Sequential Optimisation of a Nanobody against the IrrE N-terminal-like Domain-Containing Protein

The target was the IrrE N-terminal-like domain-containing protein from Gammaproteobacteria, of which the sequence shown may be a single domain.

Target sequence: MIYIEGGTKTQRALSKELYYFCSQELAIKKQIDIDLKIQDIENAQAWTDHEGEGKFYIDIEKDLSSDQFITAFCHEMIHVIQHLRDKPISEKEAYQMESGLSEQFKLLNKN

Starting nanobody sequence: QVQLQESGGGLVQAGGSLRLSCAASGNISSYGIKGWYRQAPGKEREFVAAIFTYDVTAYADSVKGRFTISRDNAKNTVYLQMNSLKPEDTAVYYCASGFGLYWGQGTQVTVSS

The two are predicted to dock like this:
């Protein structure tokens, strides 16, 4: 389940759609909870923290275009799945996968 | 449960080609991203290629332009076409589904110089 604080109407709608899309693509089979804050962030566009027991906190920079927001969200969801699979947190893997994930989302939601 | 079985590995000379297959058992047709990873002796398992549910693909930089991931949903099979093979491609290649939810047993690829 995703709980969203802040952001524009568009960003909040994108977050709900992206959450369900990424959950399907990343095969998230267990119940998880994400607290998303869309706010001003220093020194990053986004980050993810895992509290344990399938609870995640995600912060995403509010001053992003829709394309940047989609990409940032997909990037952080790669970190979510790295945690769920007990994998090391890898920025290299997140960058390798984020463009494919975001490209597929945009294709499915384009007309 | 889902099981993944790789095949098509072997010994090949540098510059050669191999095609790996990953057959899935059970009803895995919608288990998210399918992918290939590899692990050379003494190294960590590294990403090679992925195919997303709607056929968008992603590749590691070291294989881009040489390897092609594809799938045949009717056969419940994912492929990795490996061209222009180099000795540094020598590794055990693993098929994965659901971003590492399920893994195959691995198939050895050895590229001789």
């Amino acid at each position: 389940m995703i709980y969203i604080e802040g952001g524009t109407k568009t960003q909040r709608a994108l977050s709900k759609e992206l959450y369900y899309f990424c959950s399907q693509e990343l095969a998230i089979k267990k119940q998880i909870d994400i607290d998303l804050k869309i706010q001003d962030i220093e020194n990053a566009q986004a980050w993810t923290d895992h509290e344990g027991e399938g609870k995640f906190y995600i912060d995403i920079e509010k001053d992003l275009s829709s394309d940047q927001f989609i990409t940032a969200f997909c990037h952080e969801m790669i970190h979510v799945i790295q945690h769920l699979r007990d994998k090391p947190i890898s920025e290299k893997e997140a960058y390798q996968m984020e463009s494919g994930l975001s490209e597929q989302f945009k294709l499915l939601n384009k007309n | 449960q889902v099981q993944l079985q790789e095949s098509g590995g072997g010994l090949v000379q540098a510059g050669g080609s191999l095609r790996l297959s990953c057959a899935a058992s059970g009803n895995i047709s919608s288990y998210g991203i399918k992918g290939w990873y590899r692990q050379a002796p003494g190294k960590e398992r590294e990403f090679v290629a992925a195919i997303f549910t709607y056929d968008v693909t992603a590749y590691a930089d070291s294989v881009k332009g040489r390897f092609t991931i594809s799938r045949d949903n009717a056969k419940n099979t994912v492929y990795l076409q490996m061209n222009s093979l180099k000795p540094e491609d020598t590794a055990v290649y693993y098929c994965a589904s659901g971003f590492g939810l399920y893994w195959g047993q691995g198939t050895q690829v050895t590229v001789s110089s």

Both the complex structures and the rankings of the designs were computed, and nothing was measured in the laboratory. Residues are numbered sequentially along each chain as shown.

1. The first design carried two mutations in CDR3, F99N and G100E. In the starting nanobody, which served as the first baseline, Phe99 packed against target residues Leu26, Ile78, Ile81, Glu93 and Met97, while the neighbouring Gly100 made only slight contact with target Arg85. The design ranked far lower, and the baseline was kept. The prediction no longer placed the binder with any confidence, so no new contacts could be read. A likely contributor was the exchange of a large aromatic ring for a small polar side chain in a largely nonpolar pocket, although the effect of G100E could not be separated.

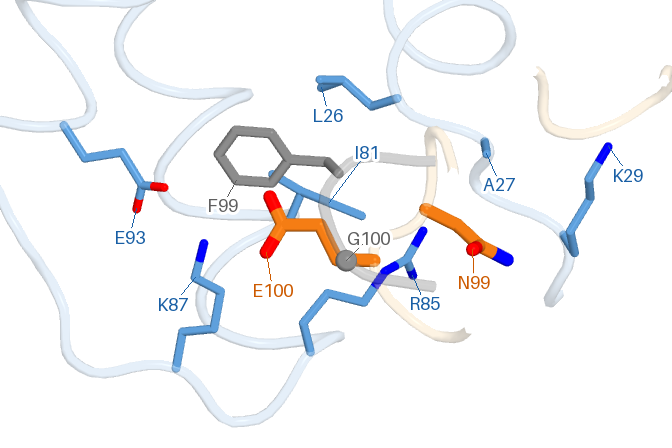
The F99N and G100E mutations, with the old side chains in gray, the new ones in orange and target residues including Leu26, Ile81, Arg85 and Glu93 in blue. Each close-up shows one of several predicted models, with close polar atoms joined by dashes; the discussion ignores those that don't recur across predictions.

2. The next design combined G100W with L101E, again in CDR3. Gly100 had little contact with the target beyond a light touch on Arg85, and Leu101 packed on target Lys29 and Arg85. Predicted binding was stronger, and this design became the baseline. Trp100 packed on target Met97 and hydrogen-bonded to Glu93, while Glu101 formed salt bridges with Lys29 and Arg85. Tyr102 of the binder also gained a hydrogen bond to Lys29, although Ile33 lost its backbone pairing with target Glu25. An acidic side chain between two basic target residues is a plausible reason for the gain, but the share due to Trp100 was not isolated.

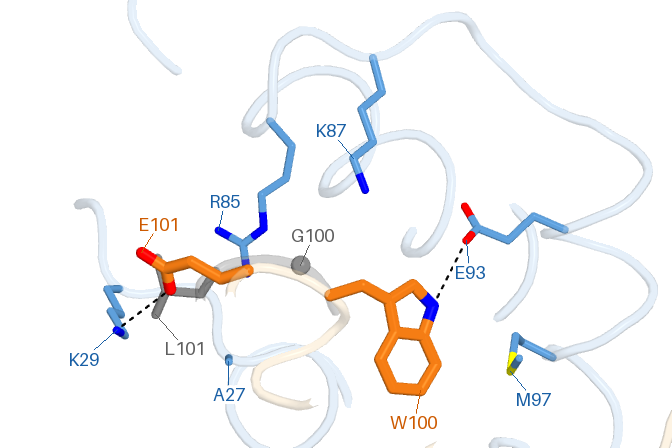
The L101E and G100W mutations, shown with target residues Lys29, Arg85, Glu93 and Met97.

3. Attention moved to CDR2, where the design carried F52L and T53Y. Phe52 packed on target Met97, Gly100 and Leu101, and Thr53 hydrogen-bonded to target Glu25. The modelled interaction got much weaker, and the baseline stayed in place. The binder could not be positioned reliably, which left no contacts to compare. Leucine keeps the nonpolar character of Phe52 but lacks its flat aromatic ring, which may have mattered against Met97; the bulkier Tyr53 may equally have been at fault.

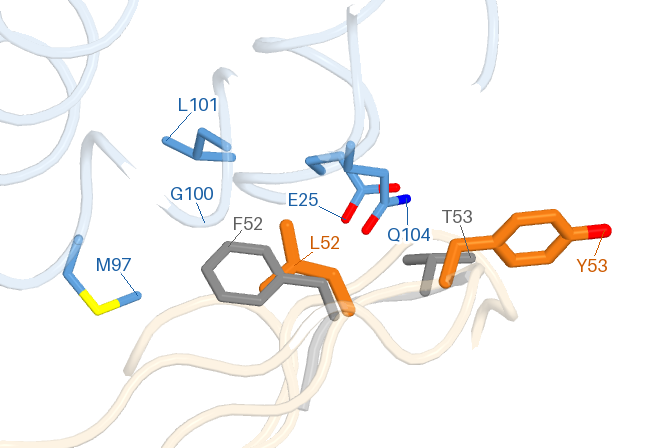
The F52L and T53Y mutations, shown with target residues Glu25, Met97, Gly100, Leu101 and Gln104.

4. A related design kept T53Y but paired it with F52K. The residues replaced were the same, with Phe52 on the surface formed by target Met97, Gly100 and Leu101, and Thr53 hydrogen-bonded to Glu25. There was a large predicted loss, so the baseline did not change. Once more the model gave no dependable arrangement of the two chains. A charged lysine would be expected to suit the nonpolar side chains of Met97 and Leu101 poorly, but T53Y was present here too and its contribution remained unresolved.

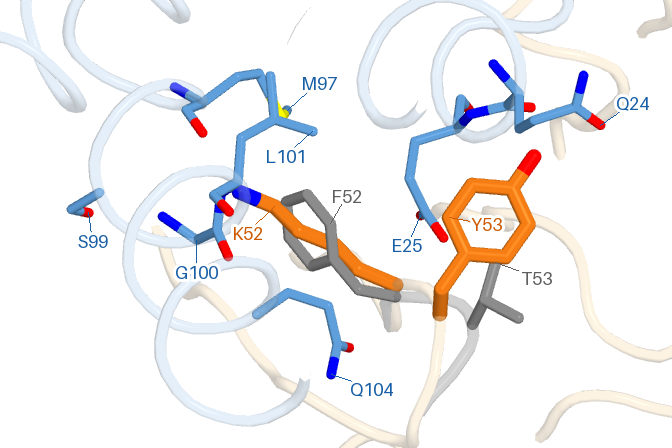
The T53Y and F52K mutations, shown with target residues including Glu25, Met97, Leu101 and Gln104.

5. Thr53 was changed again in a design carrying T53I and A58S. Thr53 still hydrogen-bonded to target Glu25 in the baseline, whereas Ala58, at the far end of CDR2, only brushed target Gln96. This design ranked higher and was carried forward as the baseline. Ile53 packed on target Gln24 and Glu25, and its backbone hydrogen-bonded to Glu25. Elsewhere in the binder, Ile33 regained its backbone pairing with Glu25, Phe52 reached Glu25, and the backbone of Asp55 hydrogen-bonded to target Gln104. Ser58 made only slight contact with Gly100. The larger nonpolar surface of isoleucine probably helped, though the two mutations were not tested apart.

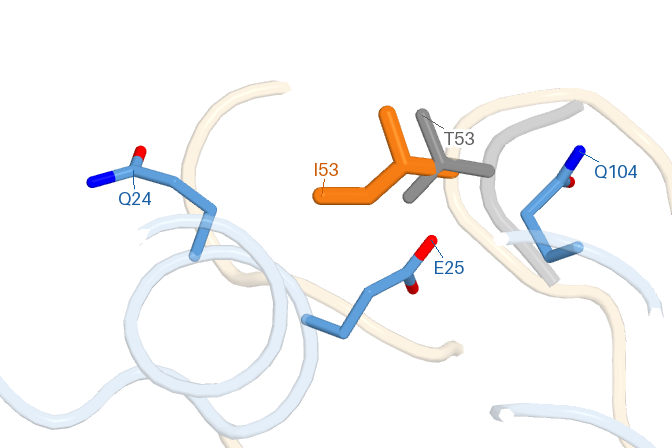
The T53I mutation, shown with target residues Gln24, Glu25 and Gln104.

6. The following design joined G32D in CDR1 to F52W in CDR2. Gly32 lay lightly against target Gln24 and Glu25, and Phe52 packed on Glu25, Met97, Gly100 and Leu101. Predicted binding was weaker, and the mutations were not retained. Trp52 kept Met97, Gly100 and Leu101 and added Gln104, but gave up Glu25; Asp32 had no lasting contact. Binder Lys34 gained a salt bridge with Glu25, Tyr54 reached Leu107 and Trp100 reached Ile81. Against this, Ile33 lost both its backbone pairing and its packing with Glu25, and Ile53 left Gln24. Repulsion between Asp32 and the like-charged Glu25 is one possible cause, but F52W may have contributed.

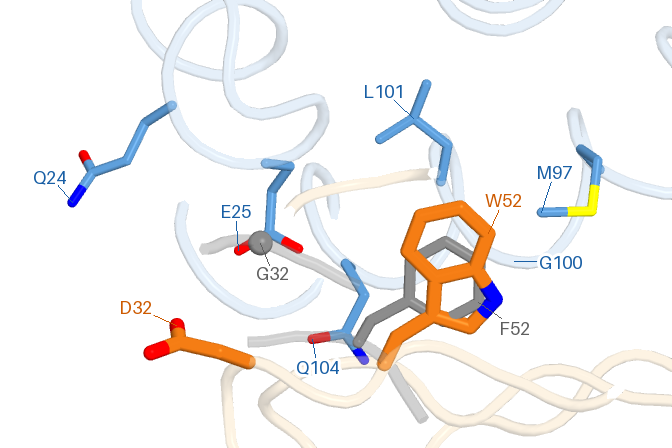
The F52W and G32D mutations, shown with target residues including Gln24, Glu25, Met97 and Gln104.

7. A single mutation in CDR1, Y31Q, came next. Tyr31 packed its side chain on target Lys29. The change brought a predicted gain, and the design became the new baseline. Gln31 made no steady contact with the target, so the improvement cannot be explained by any interaction it formed. One inference is that a polar side chain is more comfortable than an aromatic one at a position left exposed to water. The packing on Lys29 was evidently dispensable in the model.

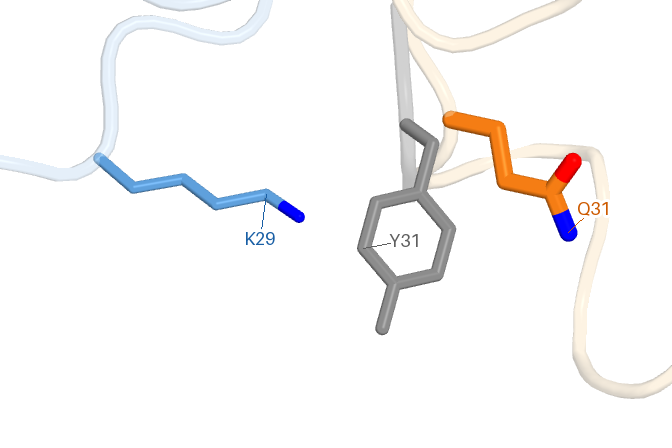
The Y31Q mutation, shown with target residue Lys29.

8. V56H was then tested alone. In the baseline, Val56 of CDR2 packed on target Gly100, Glu103 and Gln104, and its backbone hydrogen-bonded to Gln104. The design ranked lower, leaving the baseline as it was. His56 preserved every one of these listed contacts, and the only recorded loss lay in CDR3, where the backbone of Phe99 no longer hydrogen-bonded to target Arg85. The contacts therefore explain little, but histidine is larger than valine and may have fitted this spot less comfortably.

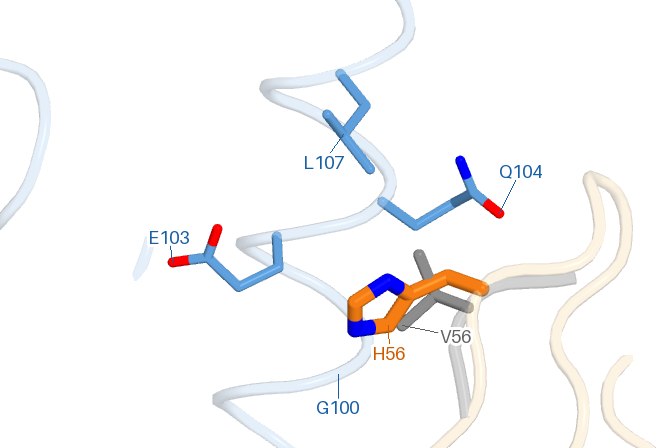
The V56H mutation, shown with target residues Gly100, Glu103, Gln104 and Leu107.

9. The neighbouring CDR2 residue was altered on its own by Y54R. Tyr54 packed on target Gln104 and Leu108, with its backbone hydrogen-bonded to Gln104. The modelled interaction got much weaker, and the baseline was retained. Arg54 held on to all of those contacts, and two hydrogen bonds appeared elsewhere, from Tyr37 to Glu93 and from the side chain of Ser58 to the backbone of Gln96. However, Phe52 lost Glu25, Ile53 lost Gln24, and the Asp55 backbone lost its hydrogen bond to Gln104. A charged side chain is probably a poorer partner than an aromatic one for the nonpolar Leu108.

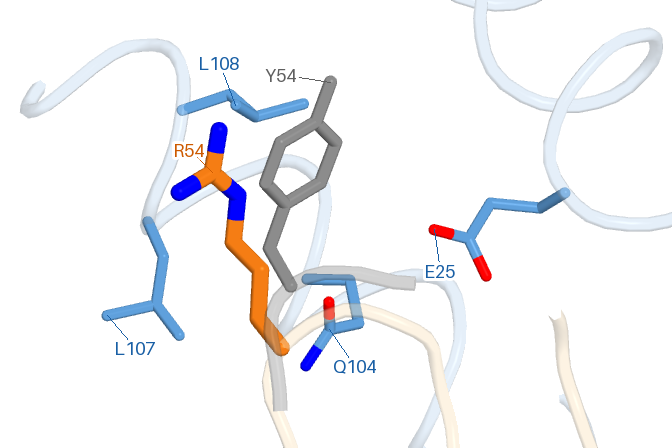
The Y54R mutation, shown with target residues Glu25, Gln104, Leu107 and Leu108.

10. Two CDR2 mutations, V56I and S58T, were made together. Val56 contacted target Gly100, Glu103 and Gln104 and made its backbone hydrogen bond to Gln104, while Ser58 barely met Gly100. The design ranked far lower and was set aside. Ile56 reached Leu107 but lost Glu103 and the backbone hydrogen bond, and Thr58 gained only a faint contact with Gln96. Ile33 and Phe52 both came away from target Met97. Each new side chain was slightly larger than the one it replaced, and the added bulk may have disturbed the fit; which of the two was responsible is unknown.

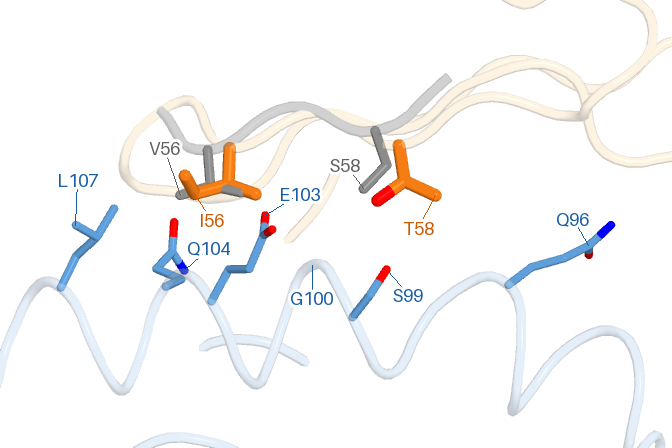
The V56I and S58T mutations, shown with target residues including Gln96, Gly100, Glu103 and Gln104.

11. G98R placed a long, charged side chain at the start of the CDR3 contact region. Gly98 had no side chain to offer, but its backbone hydrogen-bonded to target Arg85. A large predicted loss followed, and the baseline remained unchanged. No trustworthy arrangement of the complex emerged, so the fate of that hydrogen bond is uncertain. Introducing a bulky positive charge close to the positively charged Arg85 offers a reasonable explanation.

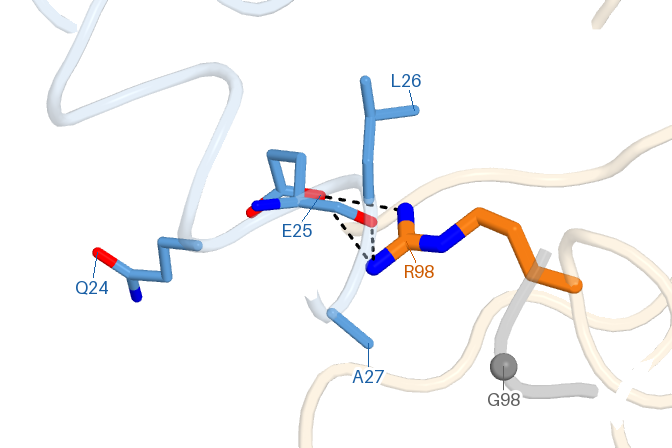
The G98R mutation, shown with target residues Gln24, Glu25, Leu26 and Ala27.

12. The next design paired G32H with Y54N, spanning CDR1 and CDR2. Gly32 grazed target Gln24 and Glu25, and Tyr54 packed on Gln104 and Leu108 while its backbone hydrogen-bonded to Gln104. Predicted binding was much weaker, and neither mutation was kept. The model was too uncertain about the complex for new contacts to be described. Asparagine is smaller than tyrosine and has no aromatic ring to cover Leu108, which may account for part of the loss, but G32H was never examined separately.

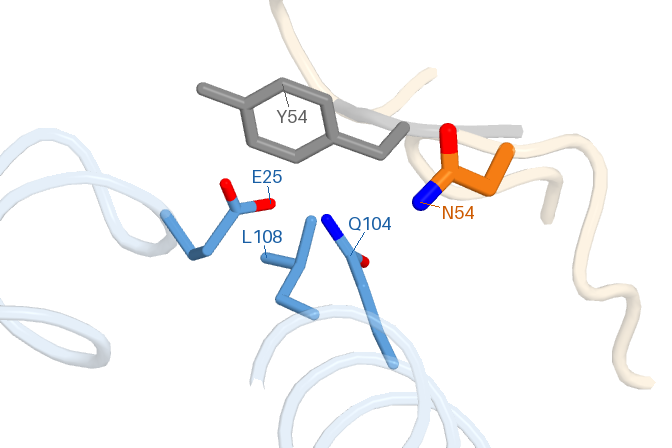
The Y54N mutation, shown with target residues Glu25, Gln104 and Leu108.

13. The same two positions were changed by G32A and Y54Q. The starting contacts were again the light touch of Gly32 on target Gln24 and Glu25, and the packing and backbone hydrogen bond of Tyr54. This design ranked far lower, so the baseline stood. Gln54 still packed on Gln104 and Leu108 but lost the backbone hydrogen bond, and Ala32 had no steady contact. Ser58 gained a side-chain hydrogen bond to the backbone of Gln96, and Trp100 one to Glu93. These did not offset the loss of Ile33's backbone pairing with Glu25 and its packing on Met97, or of Phe52's contact with Glu25. The missing aromatic ring at position 54 may have contributed.

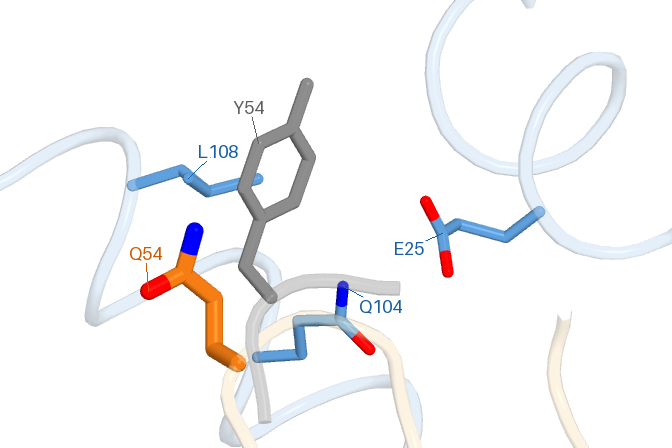
The Y54Q mutation, shown with target residues Glu25, Gln104 and Leu108.

14. Two nonpolar residues of CDR2 were trimmed by F52L and I53V. Phe52 packed on target Glu25, Met97, Gly100 and Leu101; Ile53 packed on Gln24 and Glu25, with a backbone hydrogen bond to Glu25. The modelled interaction got much weaker, and the baseline was not replaced. Val53 reproduced all the listed contacts of Ile53. Leu52 kept Glu25, Gly100 and Leu101 and gained Gln104, but lost Met97. The smaller, non-aromatic leucine is thus a plausible source of the loss, though a cost from I53V cannot be excluded.

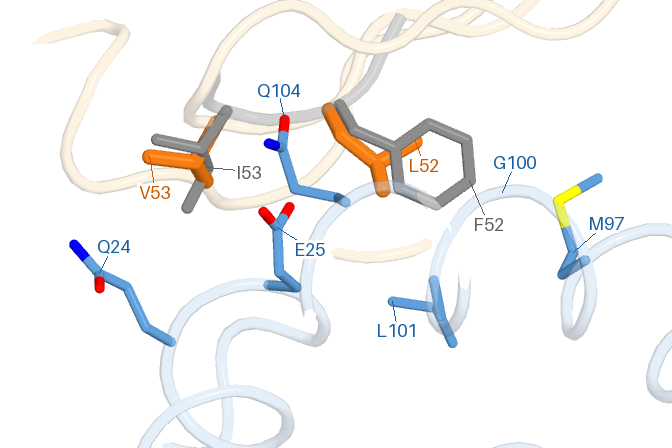
The F52L and I53V mutations, shown with target residues including Gln24, Glu25, Met97 and Leu101.

15. V56Q was combined with W100K, linking CDR2 and CDR3. Val56 made its usual contacts with target Gly100, Glu103 and Gln104, and Trp100 packed on Met97. The result was a predicted loss, and the baseline was preserved. Gln56 kept the earlier contacts and added Leu107. Lys100 formed a salt bridge with Glu93 and packed on Lys87, but left Met97. Tyr37 also hydrogen-bonded to Glu93, and Ser58 packed on Met97 and hydrogen-bonded to its backbone; in exchange, Phe99 lost Glu93 and Tyr102 lost Lys29. The new salt bridge may not have made up for the nonpolar contact given up by Trp100, although V56Q could also have contributed.

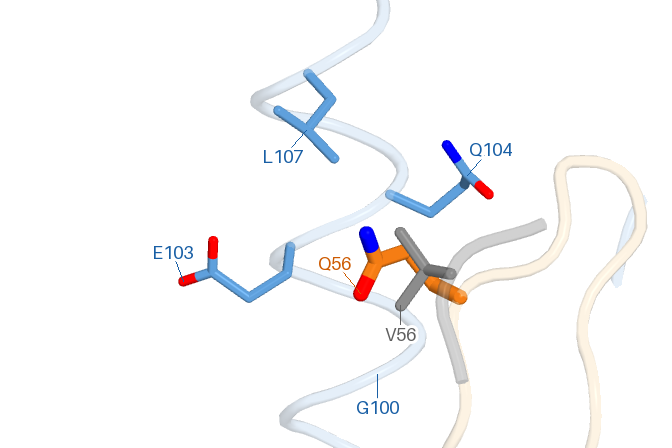
The V56Q mutation, shown with target residues Gly100, Glu103, Gln104 and Leu107.

16. In CDR1, G32A was joined by I33D. Gly32 made only its marginal contact with target Gln24 and Glu25, but Ile33 packed on Glu25 and Met97 and paired with Glu25 through its backbone. The design ranked far lower and went no further. Asp33 retained only a trace of contact with Met97, and Ala32 had none that lasted. Phe52 lost Glu25 and Leu101, and Ile53 moved from Gln24 to Gln104; Tyr54 gained Leu107, and the side chain of Ser58 hydrogen-bonded to the Gln96 backbone. An acidic residue facing the acidic Glu25 is a likely reason, with G32A a possible contributor.

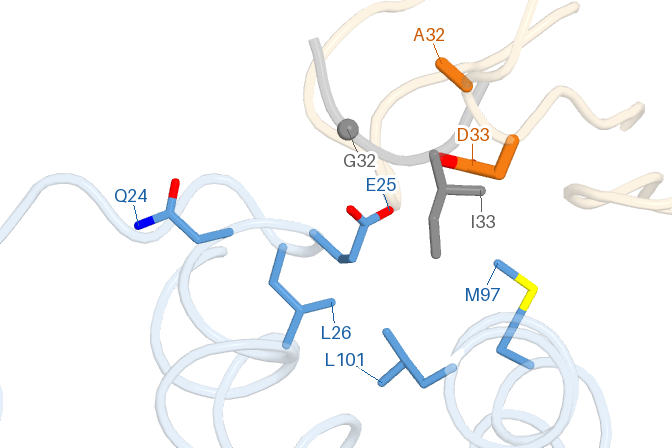
The I33D and G32A mutations, shown with target residues including Gln24, Glu25, Met97 and Leu101.

17. G32L in CDR1 was tested with Y102P in CDR3. Gly32 sat loosely against target Gln24 and Glu25, and Tyr102 hydrogen-bonded to target Lys29. A large predicted loss resulted, and the baseline was kept. The binder's placement was not reliable enough to compare contacts. The side chain of proline has no polar group with which to replace the tyrosine's hydrogen bond, but the bulk of Leu32 may have been just as costly.

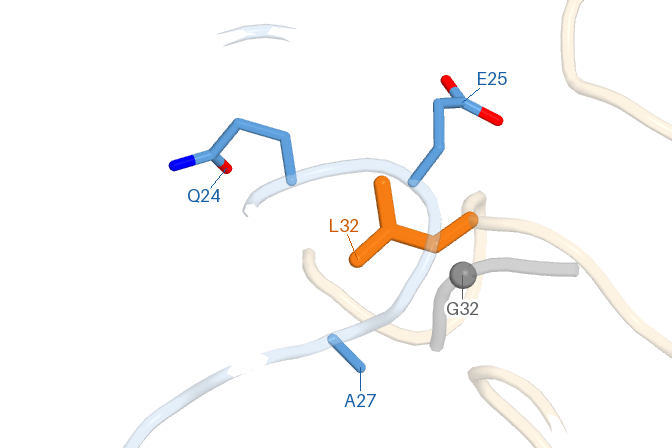
The G32L mutation, shown with target residues Gln24, Glu25 and Ala27.

18. Two CDR3 mutations followed, W100V and Y102D. Trp100 packed on target Met97, and Tyr102 hydrogen-bonded to Lys29. Predicted binding was much weaker, and the baseline held. Val100 packed on Lys87 instead of Met97, and Asp102 made no steady contact, despite carrying a charge opposite to that of Lys29. The smaller valine probably could not replace the broad nonpolar surface of tryptophan, but the loss of Tyr102 came with it and the two effects were not separated.

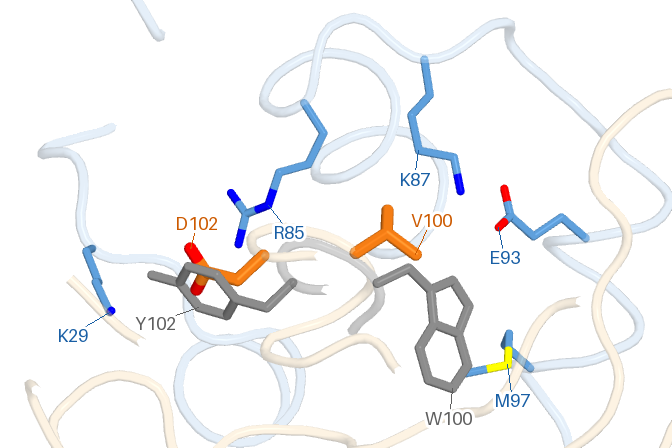
The W100V and Y102D mutations, shown with target residues Lys29, Arg85, Lys87, Glu93 and Met97.

19. The last design combined I53V with F99D. Ile53 packed on target Gln24 and Glu25 and hydrogen-bonded to Glu25 through its backbone. Phe99 filled the pocket lined by Leu26, Ile78, Ile81, Glu93 and Met97, and its backbone hydrogen-bonded to Arg85. The design ranked far lower, and the baseline was unaltered. With no credible placement of the binder, the new contacts stayed unknown. A negative charge in a mostly nonpolar pocket that also contains Glu93 is a probable cause, although I53V was present as well.

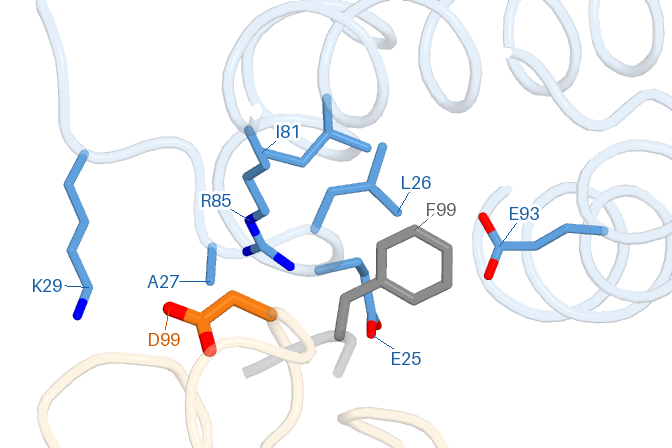
The F99D mutation, shown with target residues including Leu26, Ile81, Arg85 and Glu93.

The best design overall was therefore the one established by Y31Q, which also carried G100W, L101E, T53I and A58S. It ranked far higher than the starting nanobody.

Final nanobody sequence: QVQLQESGGGLVQAGGSLRLSCAASGNISSQGIKGWYRQAPGKEREFVAAIFIYDVTSYADSVKGRFTISRDNAKNTVYLQMNSLKPEDTAVYYCASGFWEYWGQGTQVTVSS

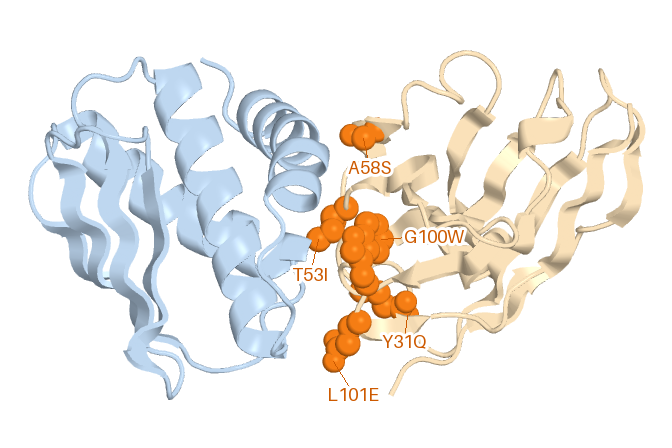
The complete final complex, with the target in pale blue, the binder in pale orange and the side chains that differ from the start as orange spheres.

Taken together, the predictions favor a binder that covers the nonpolar surface of this target with large side chains and answers its charges at the edges. In CDR3, position 99 appears to need an aromatic residue for the pocket around Leu26, Ile78, Ile81 and Met97; both polar replacements accompanied large losses, though never alone. Tryptophan at position 100 is favored for its packing on Met97, and glutamate at 101 for its salt bridges with Lys29 and Arg85. Glycine is best left at 98, where arginine alone was costly, and Tyr102 is worth keeping for its hydrogen bond to Lys29.

In CDR2, the predictions favor phenylalanine at 52, isoleucine at 53, tyrosine at 54 and the compact valine at 56. Arginine at 54 and histidine at 56 were unfavorable on their own, even though the direct contacts survived, so preserving contacts does not guarantee a better ranking. In CDR1, a nonpolar residue at 33 suits Glu25 and Met97, and Gly32 is best left alone, since every design that changed it ranked lower, always with a second mutation. Position 31 can be polar and need not touch the target. Above all, the predictions advise against placing acidic groups near Glu25 or Glu93, positive charge beside Arg85, or polar side chains in the nonpolar pocket.